How can a nanobody grip a surface where a tryptophan and other nonpolar groups lie among acidic and basic side chains? This site, formed by strands, a helical stretch and a loop of an ACT domain-containing protein from Sphingomonadales, asks a binder to cover greasy patches while finding partners for the charges and backbone groups it buries.

Target sequence: MTDRITIEYTPNEGATLRLLGLIERRGFRITAISMAEAAGGRHAALTLDLSARGGARALDTLGLQLRRLSDVQWVGAAPRAQLGRHLGEAA

Starting nanobody: QVQLVETGGGLVQAGGSLRLSCAASGNTSGINRMGWYRQAPGKQRELVAAIDSDGSTLYADSVQGRFTISRDNAKNAVYLQMNSLTPEDTAVYFCNARVDRGGSVSGNQPYWGQGTQVTVSS

Predicted structure:
Amino acid sequence: MTDRITIEYTPNEGATLRLLGLIERRGFRITAISMAEAAGGRHAALTLDLSARGGARALDTLGLQLRRLSDVQWVGAAPRAQLGRHLGEAA
Amino acid sequence: QVQLVETGGGLVQAGGSLRLSCAASGNTSGINRMGWYRQAPGKQRELVAAIDSDGSTLYADSVQGRFTISRDNAKNAVYLQMNSLTPEDTAVYFCNARVDRGGSVSGNQPYWGQGTQVTVSS
Repeated sequence: MTDRITIEYTPNEGATLRLLGLIERRGFRITAISMAEAAGGRHAALTLDLSARGGARALDTLGLQLRRLSDVQWVGAAPRAQLGRHLGEAA
Repeated sequence: QVQLVETGGGLVQAGGSLRLSCAASGNTSGINRMGWYRQAPGKQRELVAAIDSDGSTLYADSVQGRFTISRDNAKNAVYLQMNSLTPEDTAVYFCNARVDRGGSVSGNQPYWGQGTQVTVSS
């Protein structure tokens, strides 16, 4: 199954690449990626579609690992489009 | 579960103002950020403004200086004052609540309202 997560972080030099690198090193395949910045580049949100190997427990472990990176403020789930009706894709 | 209800949308002429309100109800423990996103037809949903429980704010560059977000933590409510509106601000505006229950993905679920339409005519 593909899960969608959002990571909110401060996009200091190298932060985005560190997030993506960690995700891939933990065995997740990234199948879609989008990013939006705000606050003049002091805040960013990455939304990722991930192919998880270990289900919900592995995703929670990844979330905690991401949270330990100094500029990550929040990691959370996003709704799947497979539920039929939603107002649009989250950015 | 958290329920979010938006009010205050509508039709306004360019240069005008609107104030959006959103109230959270249900299991509101752990809400640490509330905010507004917007989505115009054919575009991706984008952050407009957010406010943390400590009062810290962030704004999209396109609304900086024109929009002001504020929060009533006791009521779990958030407000967006929108001034100097232009047709580019036309969109459905969604209230959002970010929940943080220890950094776990399965426990950190964003909640969304159904959206309120803002239309700015020239």

Every gain, loss or lack of change described here, like every structure, is computed rather than measured. Numbering runs sequentially along each chain, not by an antibody scheme, and residues belong to the binder unless marked as the target's. Each candidate is made from the reference, the best design so far, and compared with it.

What happens when CDR3 takes V to T at position 105 and N to Q at position 108?

Result: The modelled interface deteriorates. In the reference, V105 rests against target L59, G76 and A77, while N108 touches target W74 and hydrogen-bonds to the backbone of target V75. The candidate has no reliable pose, so either added polarity at 105 or added length at 108 could be responsible.

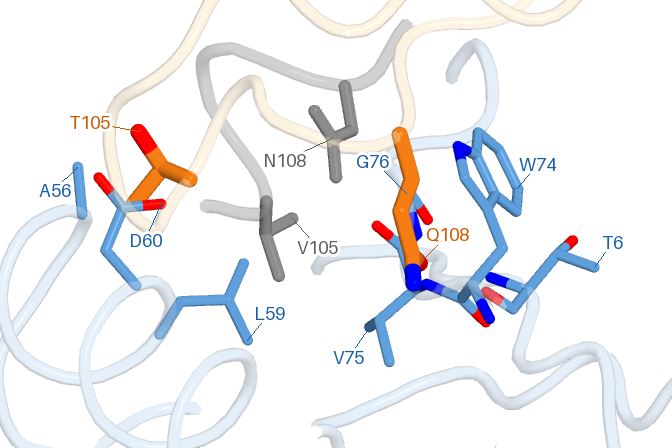
V to T at position 105 and N to Q at position 108, overlaid on the reference pose, with old side chains gray, new ones orange and target residues, including L59, W74 and V75, blue. Each close-up shows one of several predicted models, with close polar atoms joined by dashes; only those that persist from model to model count as bonds in the text.

What about S to N at position 104, also in CDR3, with N to W at position 108?

Result: The modelled interface deteriorates, and its geometry becomes uncertain. S104 hydrogen-bonds to target D60 in the reference. Asparagine may fit that spot poorly, or tryptophan may be too bulky beside target W74.

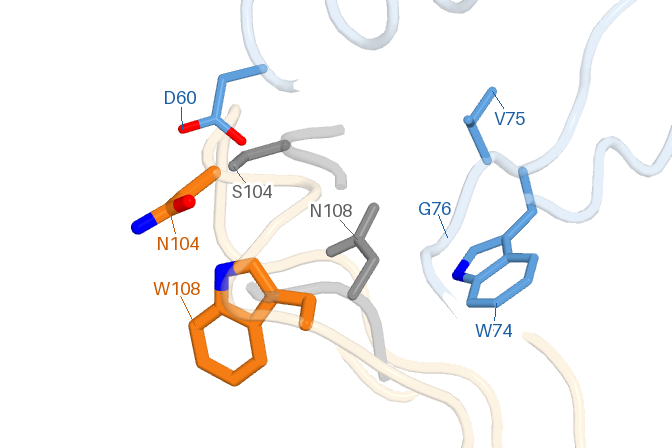
N to W at position 108 and S to N at position 104, with target D60, W74 and V75.

How does N to D at position 108 fare alone?

Result: The modelled interface deteriorates, with no dependable pose. Aspartate is about the size of asparagine but carries a charge and cannot donate a side-chain hydrogen bond, which may matter beside the backbone of target V75.

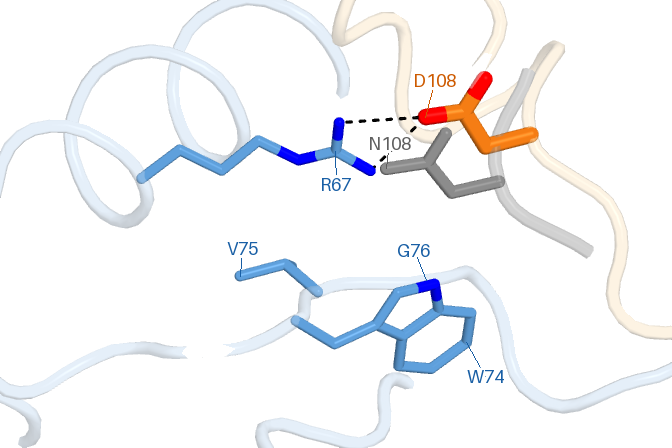
N to D at position 108, with target R67, W74 and V75.

What follows from D to G at position 100 and G to V at position 102, both in CDR3?

Result: The modelled interface deteriorates, and the binder cannot be placed with confidence. Glycine cannot reproduce the salt bridge from D100 to target R67, while valine adds bulk where G102 grazes target L64. Either could contribute.

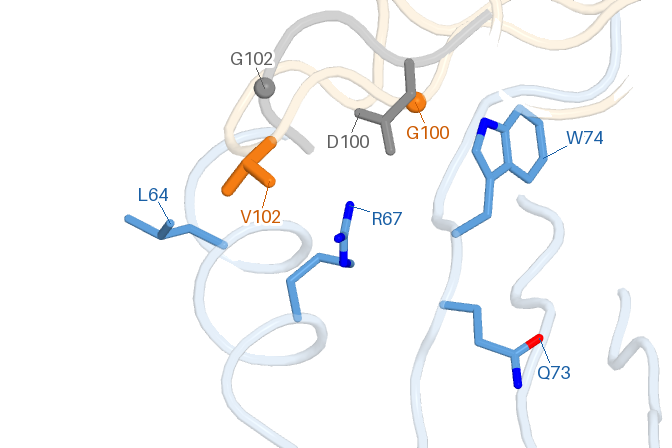
D to G at position 100 and G to V at position 102, with target L64, R67 and W74.

Suppose D to R at position 100 comes with S to G at position 104: what changes?

Result: The modelled interface deteriorates. No trustworthy pose emerges, but arginine would put a positive charge near target R67, making repulsion plausible. The S104 hydroxyl disappears too, so the blame cannot be assigned.

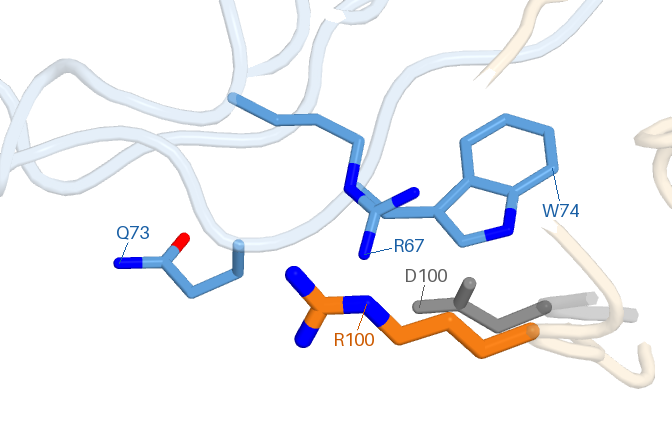
D to R at position 100, with target R67, Q73 and W74.

How does the site respond to V to Y at position 105 and N to I at position 108?

Result: The modelled interface deteriorates, leaving the pose unresolved. Tyrosine may overfill the space beside target L59, and isoleucine has no polar group to offer the backbone of target V75.

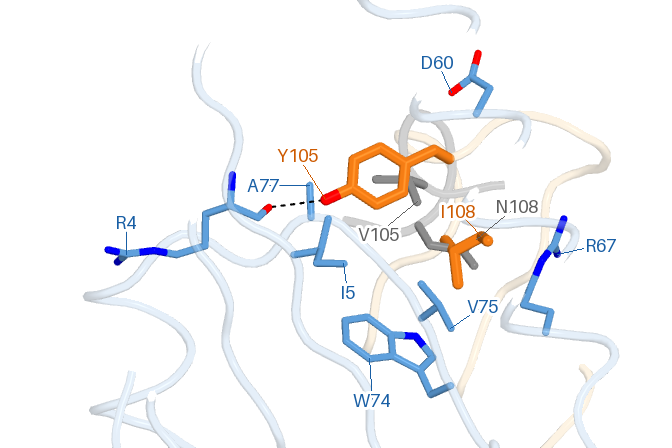
V to Y at position 105 and N to I at position 108, with target I5, D60, W74 and V75.

What does N to R at position 108 do?

Result: The modelled interface deteriorates, without a credible pose. A long, positive side chain probably cannot mimic the short amide's fit against target W74 and V75, and nearby target R67 may repel it.

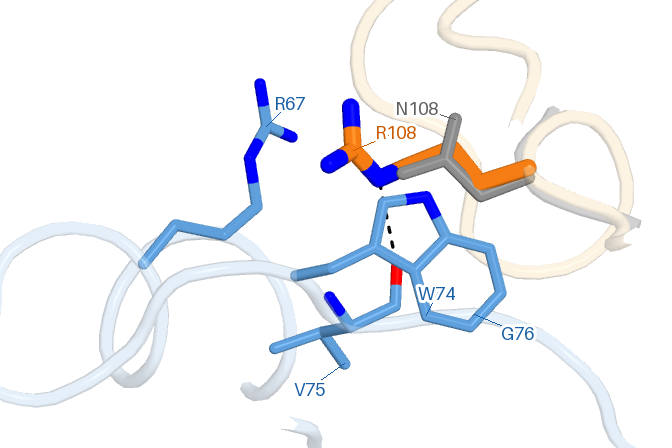
N to R at position 108, with target R67, W74 and V75.

What is the effect of D to N at position 100?

Result: The modelled interface improves, and this candidate becomes the reference. N100 gives up the salt bridge but lies against target R67 and W74 and hydrogen-bonds to the backbone of target Q73, plausibly because an amide can act as a donor. The pose shifts: R33 trades its salt bridge with target E8 for packing against target Q73, L58 meets target R42, and V105 reaches target I5. The benefit may be spread across this rearrangement.

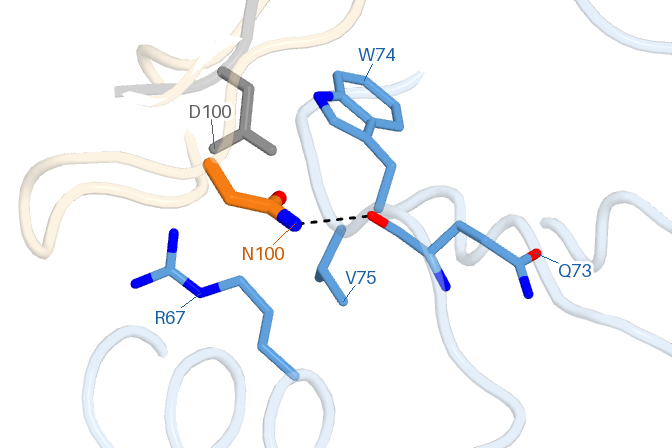
D to N at position 100, with target R67, Q73 and W74.

How does P to H at position 110, in CDR3, fare?

Result: The modelled interface deteriorates, and no pose is convincing. P110 leans on target W74 in the reference, so its compact ring or its restraint of the backbone may help this arrangement of the loop.

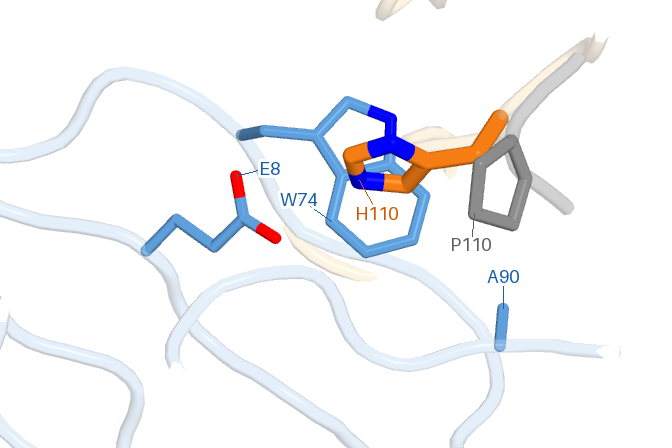
P to H at position 110, overlaid on the reference pose, with target E8 and W74.

What comes of R to L at position 33, in CDR1, with G to S at position 102?

Result: The modelled interface deteriorates sharply. In the reference, R33 hydrogen-bonds to target H43 and touches target Q73, and the G102 backbone bonds to target R67. Leucine lacks a polar tip and serine may restrict the loop, but without a reliable pose both explanations are tentative.

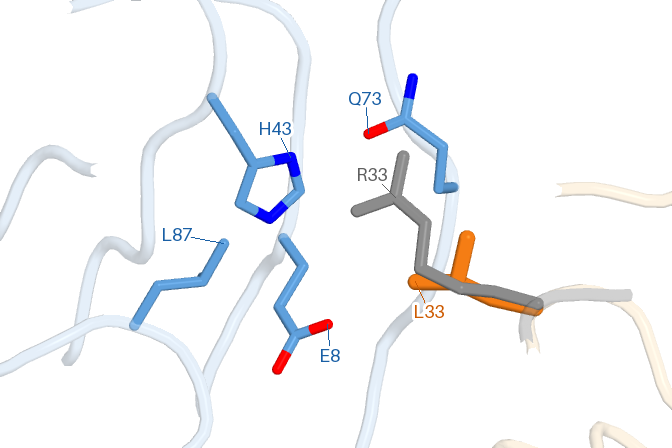
R to L at position 33, overlaid on the reference pose, with target E8, H43 and Q73.

What about N to S at position 32, in CDR1, with R to P at position 98, in CDR3?

Result: The modelled interface deteriorates greatly, and the pose is uncertain. Proline cannot replace the salt bridge from R98 to target E8 and may distort the loop beside target W74. Serine may also fall short of the target Q73 backbone, to which N32 hydrogen-bonds.

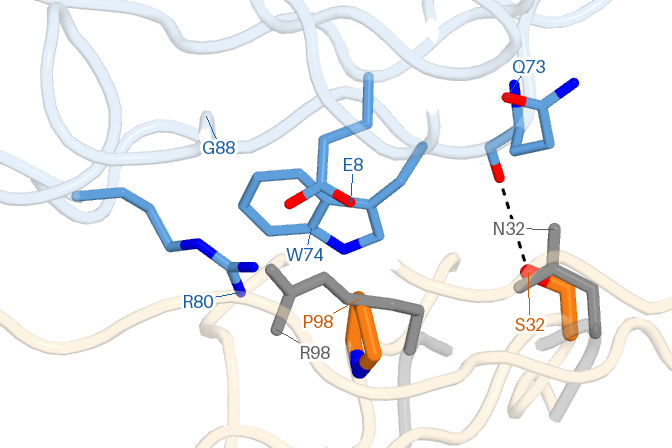
R to P at position 98 and N to S at position 32, with target E8, Q73 and W74.

What happens with Y to F at position 59, in CDR2, and G to Y at position 102?

Result: The modelled interface deteriorates, with no clear placement. Y59 and G102 hydrogen-bond to target R42 and R67, respectively, through backbone atoms that the new residues also have. Those contacts do not explain the loss, though crowding at 102 might.

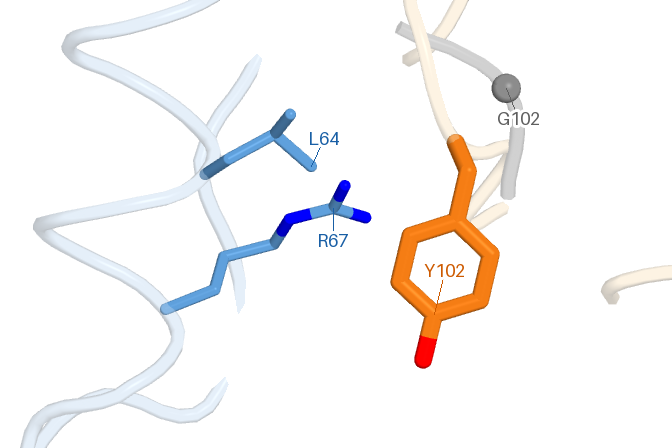
G to Y at position 102, with target L64 and R67.

What does V to I at position 105 do?

Result: The modelled interface deteriorates. Isoleucine keeps the contacts of valine and adds target G63. However, N100 loses its hold on target Q73 and W74, and N108 no longer touches target G76, suggesting that the extra carbon displaces the rest of the loop.

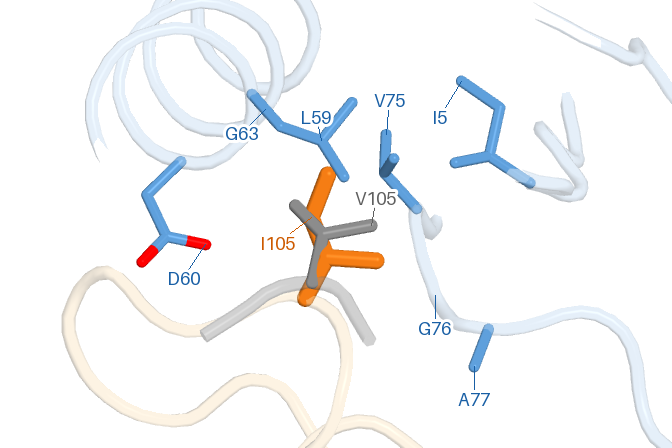
V to I at position 105, with target I5, L59, G63 and G76.

What follows from N to E at position 100 together with P to H at position 110?

Result: The modelled interface improves greatly, and both swaps enter the reference. E100 replaces the hydrogen bond to target Q73 with a salt bridge to target R67, H110 adds a hydrogen bond to target E8, and both still lie against target W74. As the pose shifts, R33 leaves target H43 and Q73, and L58 leaves target R42. Histidine alone is unfavorable, so glutamate appears to matter, perhaps through its longer reach. Whether it acts independently or cooperates with histidine is unresolved.

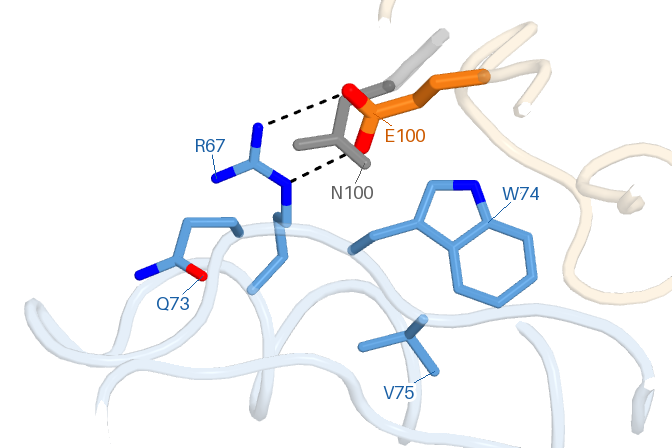
N to E at position 100, with target R67, Q73 and W74.

How does R to A at position 98 fare?

Result: The modelled interface deteriorates sharply. Alanine still touches target W74, but the salt bridge to target E8 is gone, as is the contact of framework Q44 with target H86. Renewed contacts from R33 to target H43 and L58 to target R42 do not compensate, which points to the importance of the charge pair.

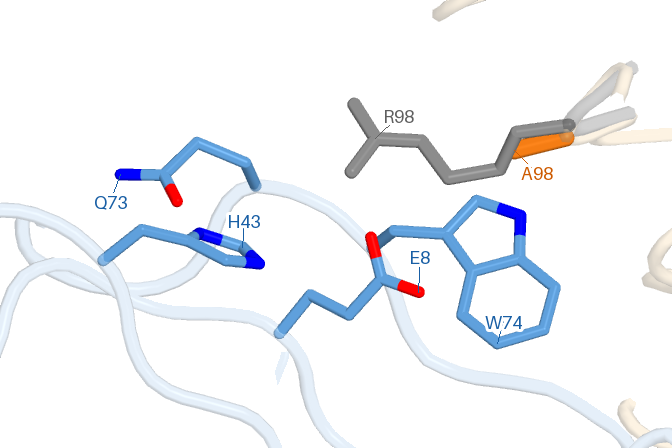
R to A at position 98, with target E8, H43 and W74.

What comes of S to N at position 56, in CDR2, with S to G at position 104?

Result: The modelled interface improves, and the reference takes both swaps. Neither residue at 56 makes a lasting target contact. S104 only brushes target D60, whereas G104 also skims target G63, L64 and V75. Elsewhere, N32 bonds to the target Q73 backbone, R33 pairs with target E8 and L58 regains target R42, although E100 leaves target W74 and N108 loses its backbone bond to target A77. Glycine may let the loop settle closer, but neither swap is tested alone.

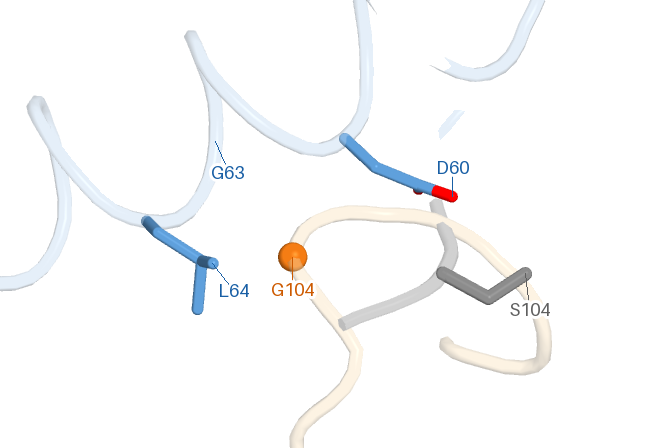
S to G at position 104, with the old binder overlaid on the new pose beside target D60, G63 and L64.

What is the effect of Y to L at position 59 with V to A at position 105?

Result: The modelled interface deteriorates steeply, and no dependable pose remains. Alanine may leave a gap where V105 meets target L59, G76 and A77. Replacing the binder's Y59 could also disturb its backbone bond to target R42.

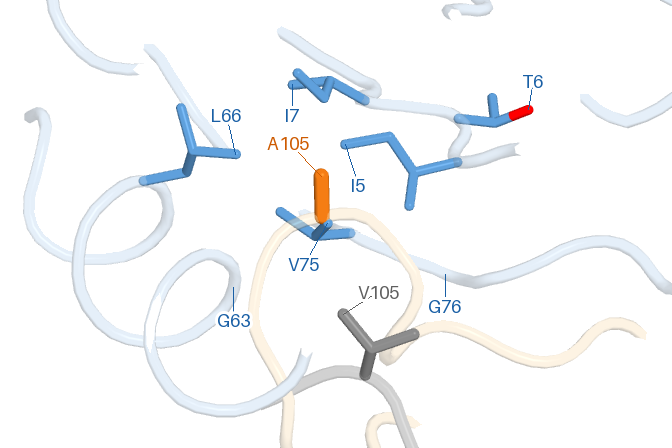
V to A at position 105, overlaid on the reference pose, with target I5, G63, V75 and G76.

How does the site respond to N to S at position 108?

Result: The modelled interface deteriorates. Serine stays against target W74 and bonds to target R67 and, through its backbone, target A77, while the backbones of R101 and G104 also gain bonds to target R67. Lost are the hydrogen bond to target V75 and the packing of L58 against target R42. The contacts do not settle the matter, but the link to target V75 may be especially valuable.

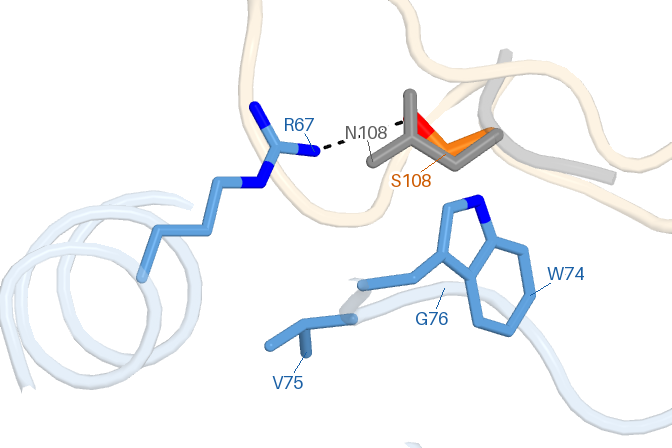
N to S at position 108, with target R67, W74 and V75.

What does G to W at position 102 do?

Result: The modelled interface deteriorates severely, and the binder's placement becomes unreliable. G102 only grazes target L64, so lost contact explains little. More likely, the loop needs the small size or backbone freedom of glycine.

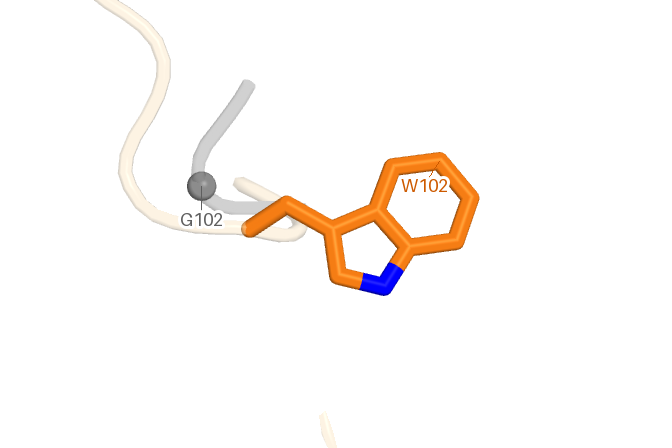
G to W at position 102, overlaid on the reference pose, with no target residue close enough to be drawn.

The best design overall carries S to N at position 56, D to E at position 100, S to G at position 104 and P to H at position 110. Its modelled interface is greatly improved over the start and is predicted with confidence.

Final sequence: QVQLVETGGGLVQAGGSLRLSCAASGNTSGINRMGWYRQAPGKQRELVAAIDSDGNTLYADSVQGRFTISRDNAKNAVYLQMNSLTPEDTAVYFCNARVERGGGVSGNQHYWGQGTQVTVSS

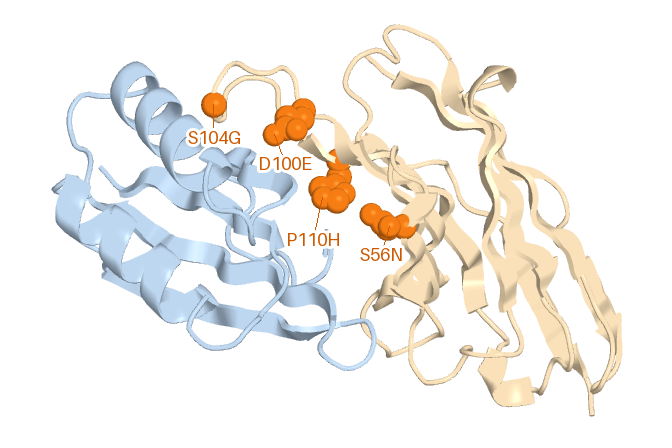
The whole final complex, with the target pale blue, the binder pale orange and side chains that differ from the start shown as orange spheres.

What, then, does this target want? The predictions favor a CDR3 that packs around target W74 while pairing with the nearby charges. That means arginine at 98 for target E8, and glutamate at 100 for target R67 in combination with histidine at 110. Charge alone seems insufficient at 100, since neutral asparagine outperforms aspartate. Valine at 105 suits the patch around target L59, asparagine at 108 suits the backbone of target V75, and S106 hydrogen-bonds to target D60. Outside CDR3, N32 and R33 engage target Q73 and E8, while L58, Y59 and framework D61 gather around target R42.

The predictions also favor keeping glycine at 102, and glycine at 104 when paired with asparagine at 56. They argue against removing the charge at 98, adding bulk at 102, resizing 105 or replacing the amide at 108, even when the substitute makes new contacts of its own.